Student: An aromatic ring sits almost at the tip of this target's chain, a phenylalanine just after the opening methionine. It belongs to a single-stranded DNA-binding protein from Blautia, and the binder is a 94-residue minibinder.

Target: MFNIENHGIISGRLTAKPFVFDNSDGSRKIRINLASPNNYRNKDGSRGAQFIPLESFLPARRARKGNGVFDLMHIGDKITVSYTVKNNNYTDSATGQPVYGLVLQIETVKLDESKATTAARQAARAAETAEPEKAEAGTRKGTKSDRKAA

Starting binder: QSLLERFGEKSRVKFSGSDADAEAVLEAVLEYVQEALELLGIDPDAVEEFELEIDLDEDEPDAEAGLYMPKSGAYVLIMLDADRVRELLRRRRR

In silico complex, binder last:
Amino acid sequence: MFNIENHGIISGRLTAKPFVFDNSDGSRKIRINLASPNNYRNKDGSRGAQFIPLESFLPARRARKGNGVFDLMHIGDKITVSYTVKNNNYTDSATGQPVYGLVLQIETVKLDESKATTAARQAARAAETAEPEKAEAGTRKGTKSDRKAA
Amino acid sequence: QSLLERFGEKSRVKFSGSDADAEAVLEAVLEYVQEALELLGIDPDAVEEFELEIDLDEDEPDAEAGLYMPKSGAYVLIMLDADRVRELLRRRRR
Repeated sequence: MFNIENHGIISGRLTAKPFVFDNSDGSRKIRINLASPNNYRNKDGSRGAQFIPLESFLPARRARKGNGVFDLMHIGDKITVSYTVKNNNYTDSATGQPVYGLVLQIETVKLDESKATTAARQAARAAETAEPEKAEAGTRKGTKSDRKAA
Repeated sequence: QSLLERFGEKSRVKFSGSDADAEAVLEAVLEYVQEALELLGIDPDAVEEFELEIDLDEDEPDAEAGLYMPKSGAYVLIMLDADRVRELLRRRRR
């Protein structure tokens, strides 16, 4: 049984490449940030999101094998994680003050999309930045300004 | 009943480290995996590959389970660190 008293599950899209911290003892910490959409829309039709940081720890034996599932993750990928909430307490070395924080520690990762789907999204992103410079046909350019909010 | 019995030939289990607690850890990890599938809403019959690696290092035990569902293309990785493995063992020993 999961710890029914301390667990959570969240789905979202990856906002940045996983961030990797290598420790001197050979262990590794990996951080991800998920944009989890709100369950409602704003008046302009857009949907806001909660931006949730999560962490995983790899002991040295696992770190020597690489980053595992995190190397399969790309910006925009849909990911579901289960987590436990742990204390993240330390003394700030610059100020000497205690910091009483929390961390969402990943226990389960589900890659929700196929490799084909994620590859197609990456290719579309690359093509968008690599398209040849083209002027739009001038017949439609007069309506550039009457659009809505961003 | 057991996920290993249910998966049969679809499963691959690798075990290293001490044998003393091997069966207890295996059973606890399989129970954890079953609960994770329920939490994620995954039908076990959709799983076509199940890989389980258990390392019972005395200082840094851990376990990883990978599950692949080819119809949807989804992949699940369960990562149990030393604190979790020790907790699972304590619960079974009471």

Tutor: All the structures and binding effects here are computed, not measured. Each mutant carries swaps in the binder and is compared with the baseline, the best design so far.

Student: What does Glu64→Lys + Asp83→Ser do?

Tutor: Predicted binding is far weaker. Glu64, on the binder's third strand, pairs with target Arg62, and lysine puts like charges together. Ser83, in the third helix, gives up aspartate's salt bridge to target Lys86. Both losses plausibly contribute.

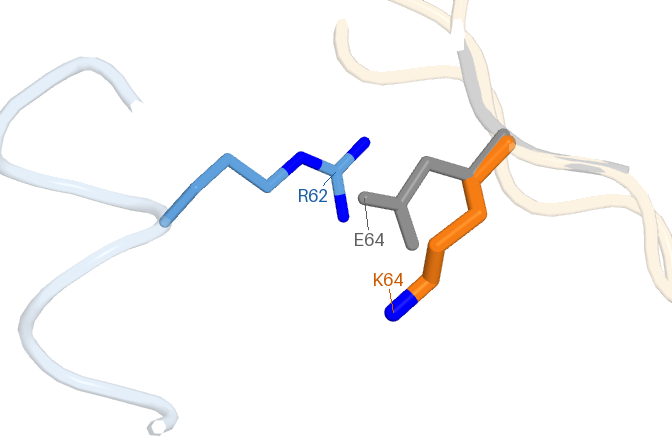
Glu64→Lys beside target Arg62, with the old side chain gray, the new one orange and target residues blue. Each close-up shows one of several predicted models, with close polar atoms joined by dashes; the discussion ignores those that don't recur across predictions.

Student: And Ile42→Tyr + Leu77→Phe?

Tutor: That ranks worse. Tyr42, in a loop, adds a hydrogen bond to target Lys110, and Phe77, on the fourth strand, reaches beyond target Val69 to Leu72. Binder Asp62 stops packing against target Arg62, but the contacts offer no clear explanation.

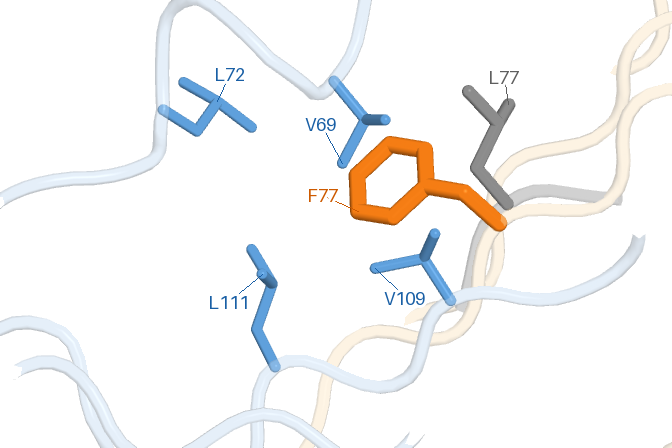
Leu77→Phe with target Val69, Leu72, Val109 and Leu111.

Student: How about Tyr32→Gln + Glu35→Gln?

Tutor: This is a much poorer predicted binder, with no reliable placement on the target. In the baseline, both second-helix residues lie against target Phe2, while Tyr32 hydrogen-bonds to target Glu107 and Glu35 to the backbone of Met1 and Phe2. Losing the ring or the charge may loosen that grip.

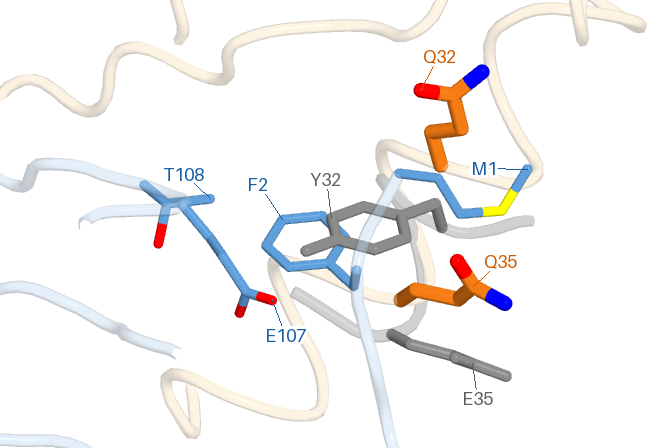
Tyr32→Gln and Glu35→Gln near target Met1, Phe2 and Glu107.

Student: What about Tyr32→Asn + Met79→Asp?

Tutor: It ranks far worse, and its position is uncertain. The ring against target Phe2 is gone again. Met79, on the fourth strand, touches target Phe70, an oily setting that probably suits a charged aspartate poorly.

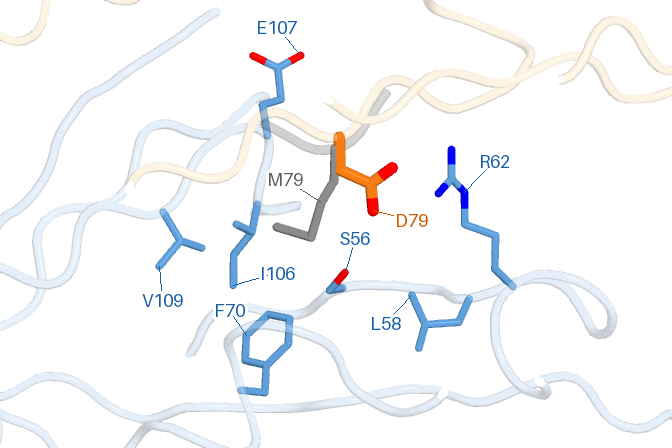
Met79→Asp among target Phe70, Ile106 and Glu107.

Student: And Met69→Leu + Ala74→Ser?

Tutor: Predicted binding is stronger, so both swaps enter the baseline. On the fourth strand, Ala74 only brushes the target, whereas serine rests against target Asp112 and hydrogen-bonds to its backbone. Leu69 grazes target Lys110, where methionine has no lasting contact. The new bond may help, though binder Tyr32 and Glu35 lose theirs to target Glu107 and Met1.

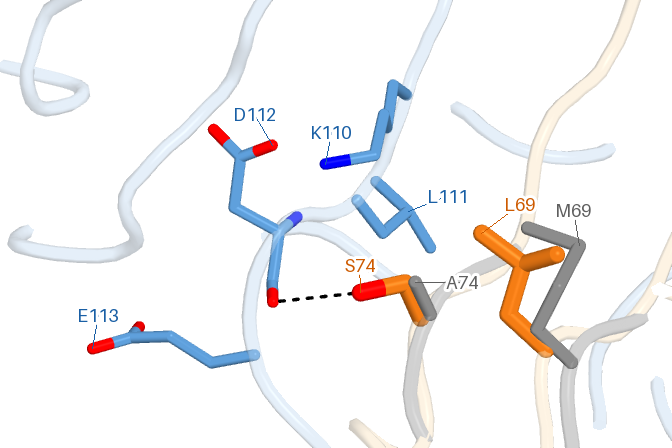
Met69→Leu and Ala74→Ser near target Lys110, Leu111 and Asp112.

Student: What happens with Asp57→Pro + Met79→Phe?

Tutor: The pair is expected to hurt. Pro57 keeps the loop against target Arg61 but has no charge to complement it. Phe79 retains the backbone bond to target Glu107 and meets target Arg62, which binder Glu64 stops packing against, perhaps through crowding.

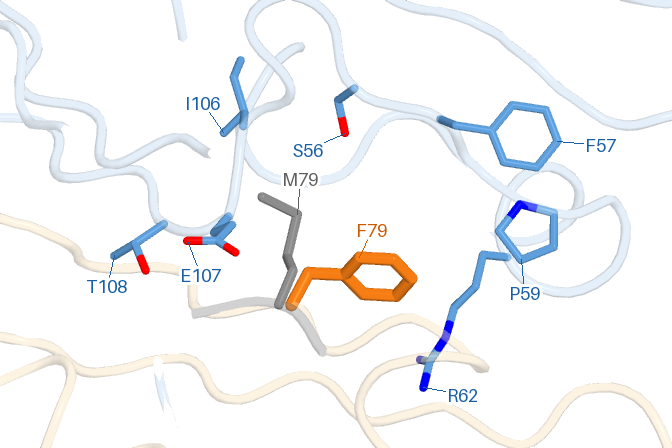
Met79→Phe with target Arg62, Ile106 and Glu107.

Student: And Leu69→Ala + Arg84→Tyr?

Tutor: It is expected to be a weaker binder. Tyr84, in the third helix, trades arginine's salt bridge with target Glu107 for packing and a hydrogen bond at target Met1. Ala69 no longer brushes target Lys110, and binder Ser74 lets go of target Asp112. The gains apparently fall short of the losses.

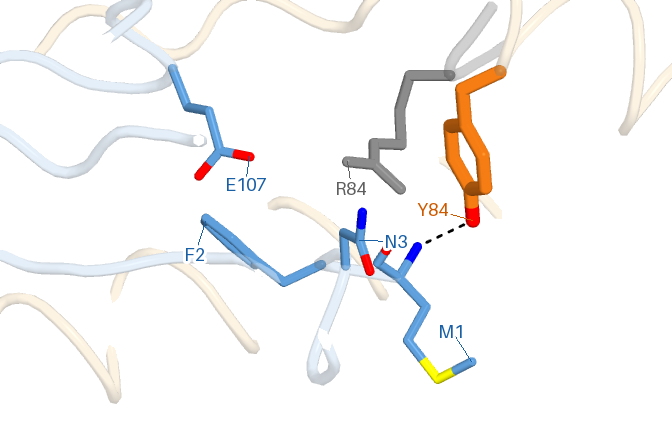
Arg84→Tyr near target Met1, Phe2 and Glu107.

Student: How does Glu51→Asp + Val76→Lys fare?

Tutor: Far worse in the ranking, with no dependable binding arrangement. Glu51, on the second strand, has no regular target contact, while Val76, on the fourth, lies against target Lys110. Repulsion between lysines is one possibility, and valine also suits a strand better.

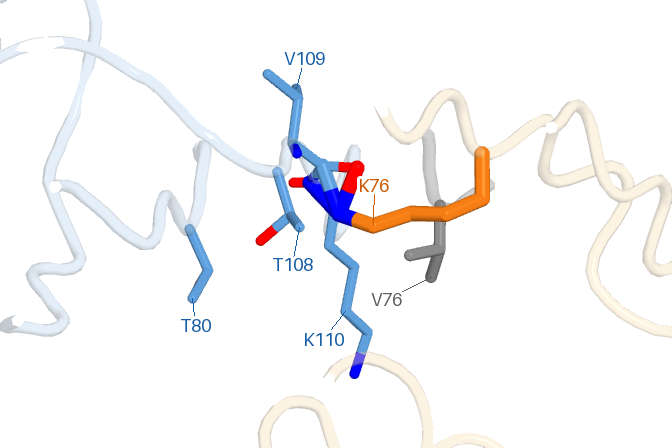
Val76→Lys beside target Thr108, Val109 and Lys110.

Student: What of Leu40→Trp + Tyr75→Met?

Tutor: Predicted binding is much weaker. From the second helix, Leu40 touches target Thr108; tryptophan hydrogen-bonds there and spreads over Ile9, Thr80, Val81 and Ser82. Met75 keeps the backbone bond to target Leu111 but exchanges Val69 for Leu72, and binder Ser74 loses its bond to target Asp112. Either the added bulk or the missing tyrosine could be responsible.

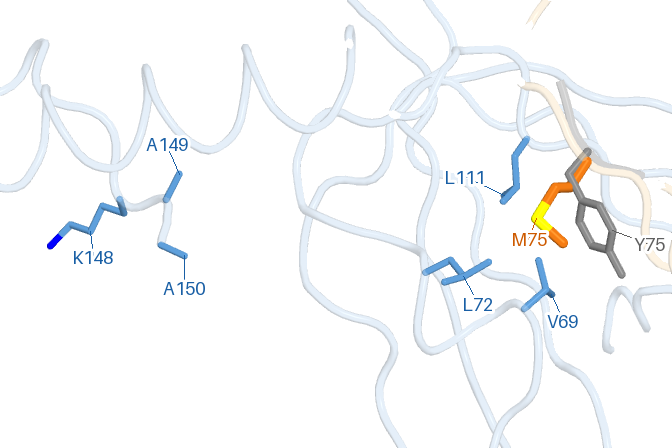
Tyr75→Met with target Val69, Leu72 and Leu111.

Student: And Glu60→Gln + Asp62→His?

Tutor: Predicted binding is about unchanged, so the baseline stays. Gln60, in a loop, trades a backbone hydrogen bond with target Arg61 for contact with Pro59. His62 still leans on target Arg62 but lacks aspartate's salt bridges to both arginines, and binder Glu53 loses its bridge to Arg62. These exposed charge pairs seem dispensable here.

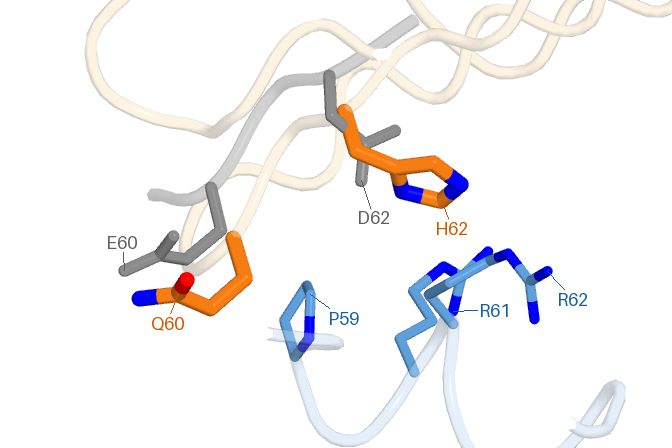
Glu60→Gln and Asp62→His near target Pro59, Arg61 and Arg62.

Student: What comes of Leu40→Lys + Arg84→Lys?

Tutor: A far poorer predicted binder. Lys40 hydrogen-bonds to target Thr108 but brings a charge to a largely uncharged patch. Lys84 fails to keep the salt bridge with target Glu107, perhaps for lack of arginine's reach, and binder Leu39 leaves target Ile9.

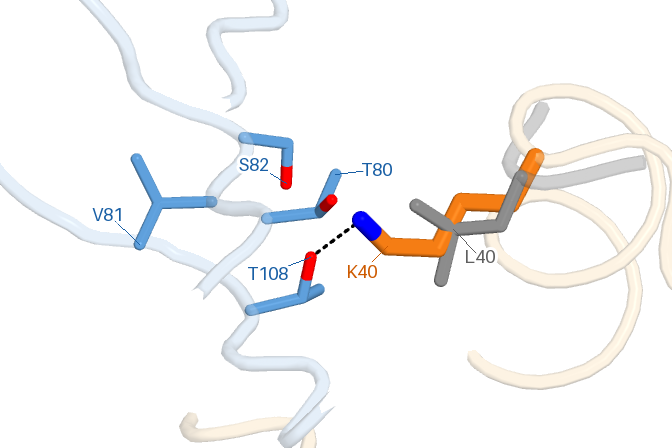
Leu40→Lys facing target Thr80, Val81, Ser82 and Thr108.

Student: And Asp57→Gln + Tyr68→Val?

Tutor: It ranks much worse and cannot be placed with confidence. Gln57 removes an acid beside target Arg61. Tyr68, on the third strand, has no persistent target contact, so any effect there may act through the binder's fold.

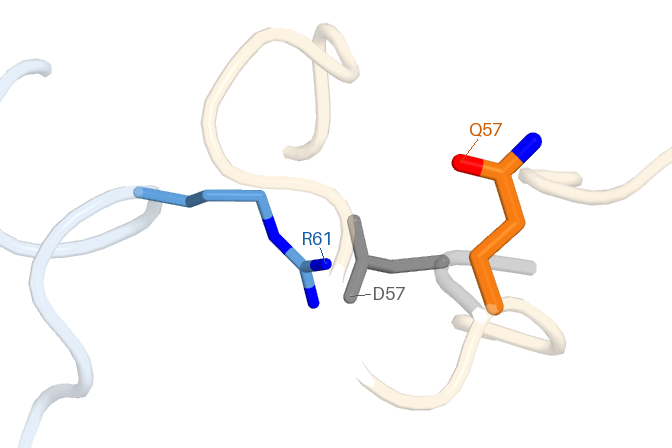
Asp57→Gln beside target Arg61.

Student: What about Leu40→Met + Asp55→Asn?

Tutor: This is a better predicted binder, and it becomes the baseline. Met40 extends from target Thr108 across Ile9, Thr80, Val81 and Ser82. Tryptophan covers the same residues in a much poorer mutant, so coverage alone is no guarantee; methionine's flexibility may matter. Asn55, on the second strand, stays against target Arg61 without the salt bridge.

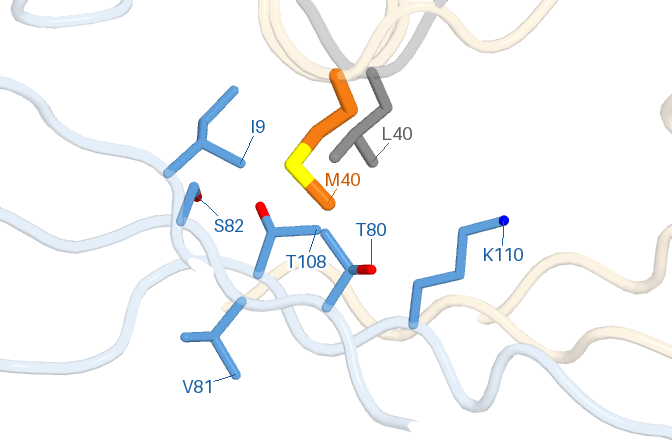
Leu40→Met over target Ile9, Thr80, Val81, Ser82 and Thr108.

Student: And Leu77→Ala + Arg92→Val?

Tutor: Together they are expected to help, and both are carried forward. Ala77 keeps leucine's contact with target Val69 and backbone bond to Val109; neither residue at binder position 92 holds onto the target. Binder Ser74 gains a bond to the target Leu111 backbone, Tyr75 reaches target Leu72, and Arg91 packs against target Met1. A smaller side chain may let the strand settle closer.

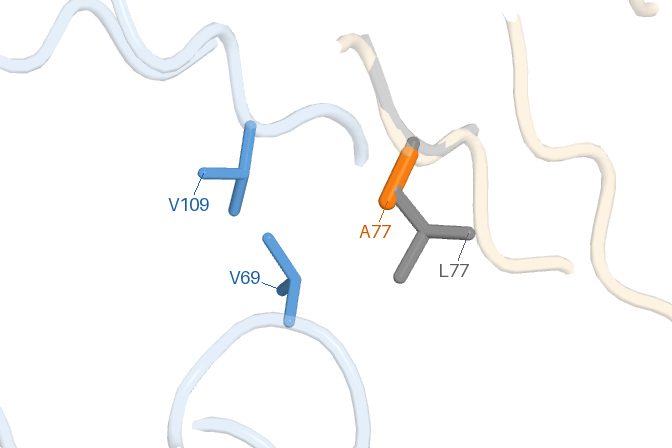
Leu77→Ala with target Val69 and Val109.

Student: How about Gly73→Arg + Val76→Gln?

Tutor: Expect a much weaker binder. Arg73 rests on target Ser114, which glycine only skims, but Gln76 loses valine's firm contact with target Lys110. Binder Ser74 also loses its bond to target Asp112, suggesting a disturbed fourth strand. Glutamine is neutral, so repulsion cannot be a shared explanation for the two Val76 mutants.

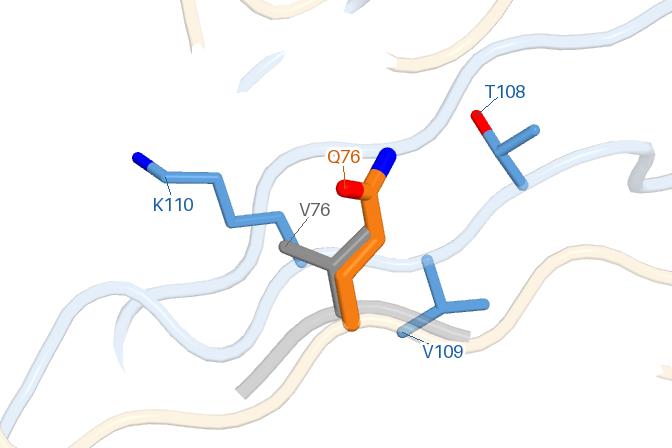
Val76→Gln beside target Thr108, Val109 and Lys110.

Student: And Ala46→Glu + Glu53→Asp?

Tutor: It ranks about the same, and neither swap is kept. Loop position 46 stays clear of the target. On the second strand, Asp53 keeps the salt bridges to target Arg62 and Lys65 and adds one to Arg61, but binder Lys14 now sits near that arginine, possibly offsetting the gain.

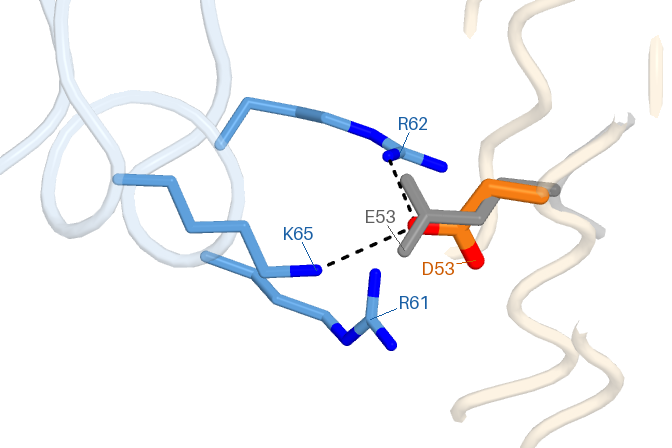
Glu53→Asp among target Arg61, Arg62 and Lys65.

Student: Which design is best overall?

Tutor: The one with Leu40→Met + Asp55→Asn + Met69→Leu + Ala74→Ser + Leu77→Ala + Arg92→Val. Its predicted binding is far stronger than the starting design's, and its interface is modelled with confidence.

Final binder: QSLLERFGEKSRVKFSGSDADAEAVLEAVLEYVQEALELMGIDPDAVEEFELEINLDEDEPDAEAGLYLPKSGSYVAIMLDADRVRELLRRVRR

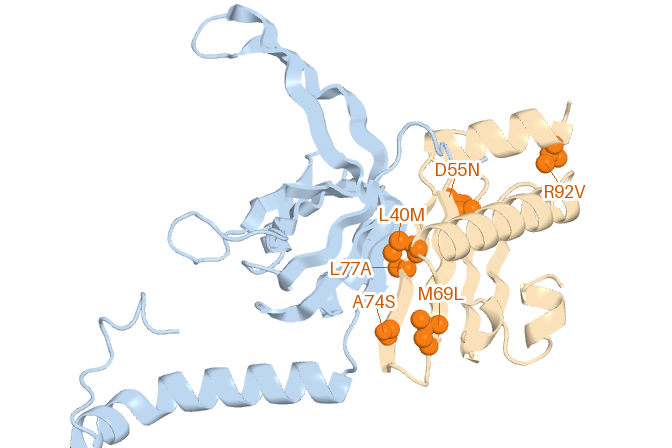
The final complex, with the target pale blue, the binder pale orange and side chains that differ from the start as orange spheres.

Student: So what does this target want?

Tutor: Swaps come in pairs, so individual roles are inferred. The predictions favor a binder strand that pairs, backbone to backbone, with target Glu107, Val109 and Leu111. Along it they favor a small hydrogen-bonding Ser74 by target Asp112, aromatic Tyr75 and small Ala77 by target Val69, nonpolar Val76 against target Lys110, and flexible Met79.

From the binder's helices, they favor Tyr32 and Glu35 around target Phe2, a pliable, nonpolar Met40 over target Ile9 and Thr108, and Arg84 opposite target Glu107. Facing target Arg61, Arg62 and Lys65, they favor an acidic surface, though not every salt bridge is needed.

They argue against lysine facing target Arg62, long polar side chains at binder position 76, charge or great bulk at 40, and giving up Tyr32's ring or Asp57's charge.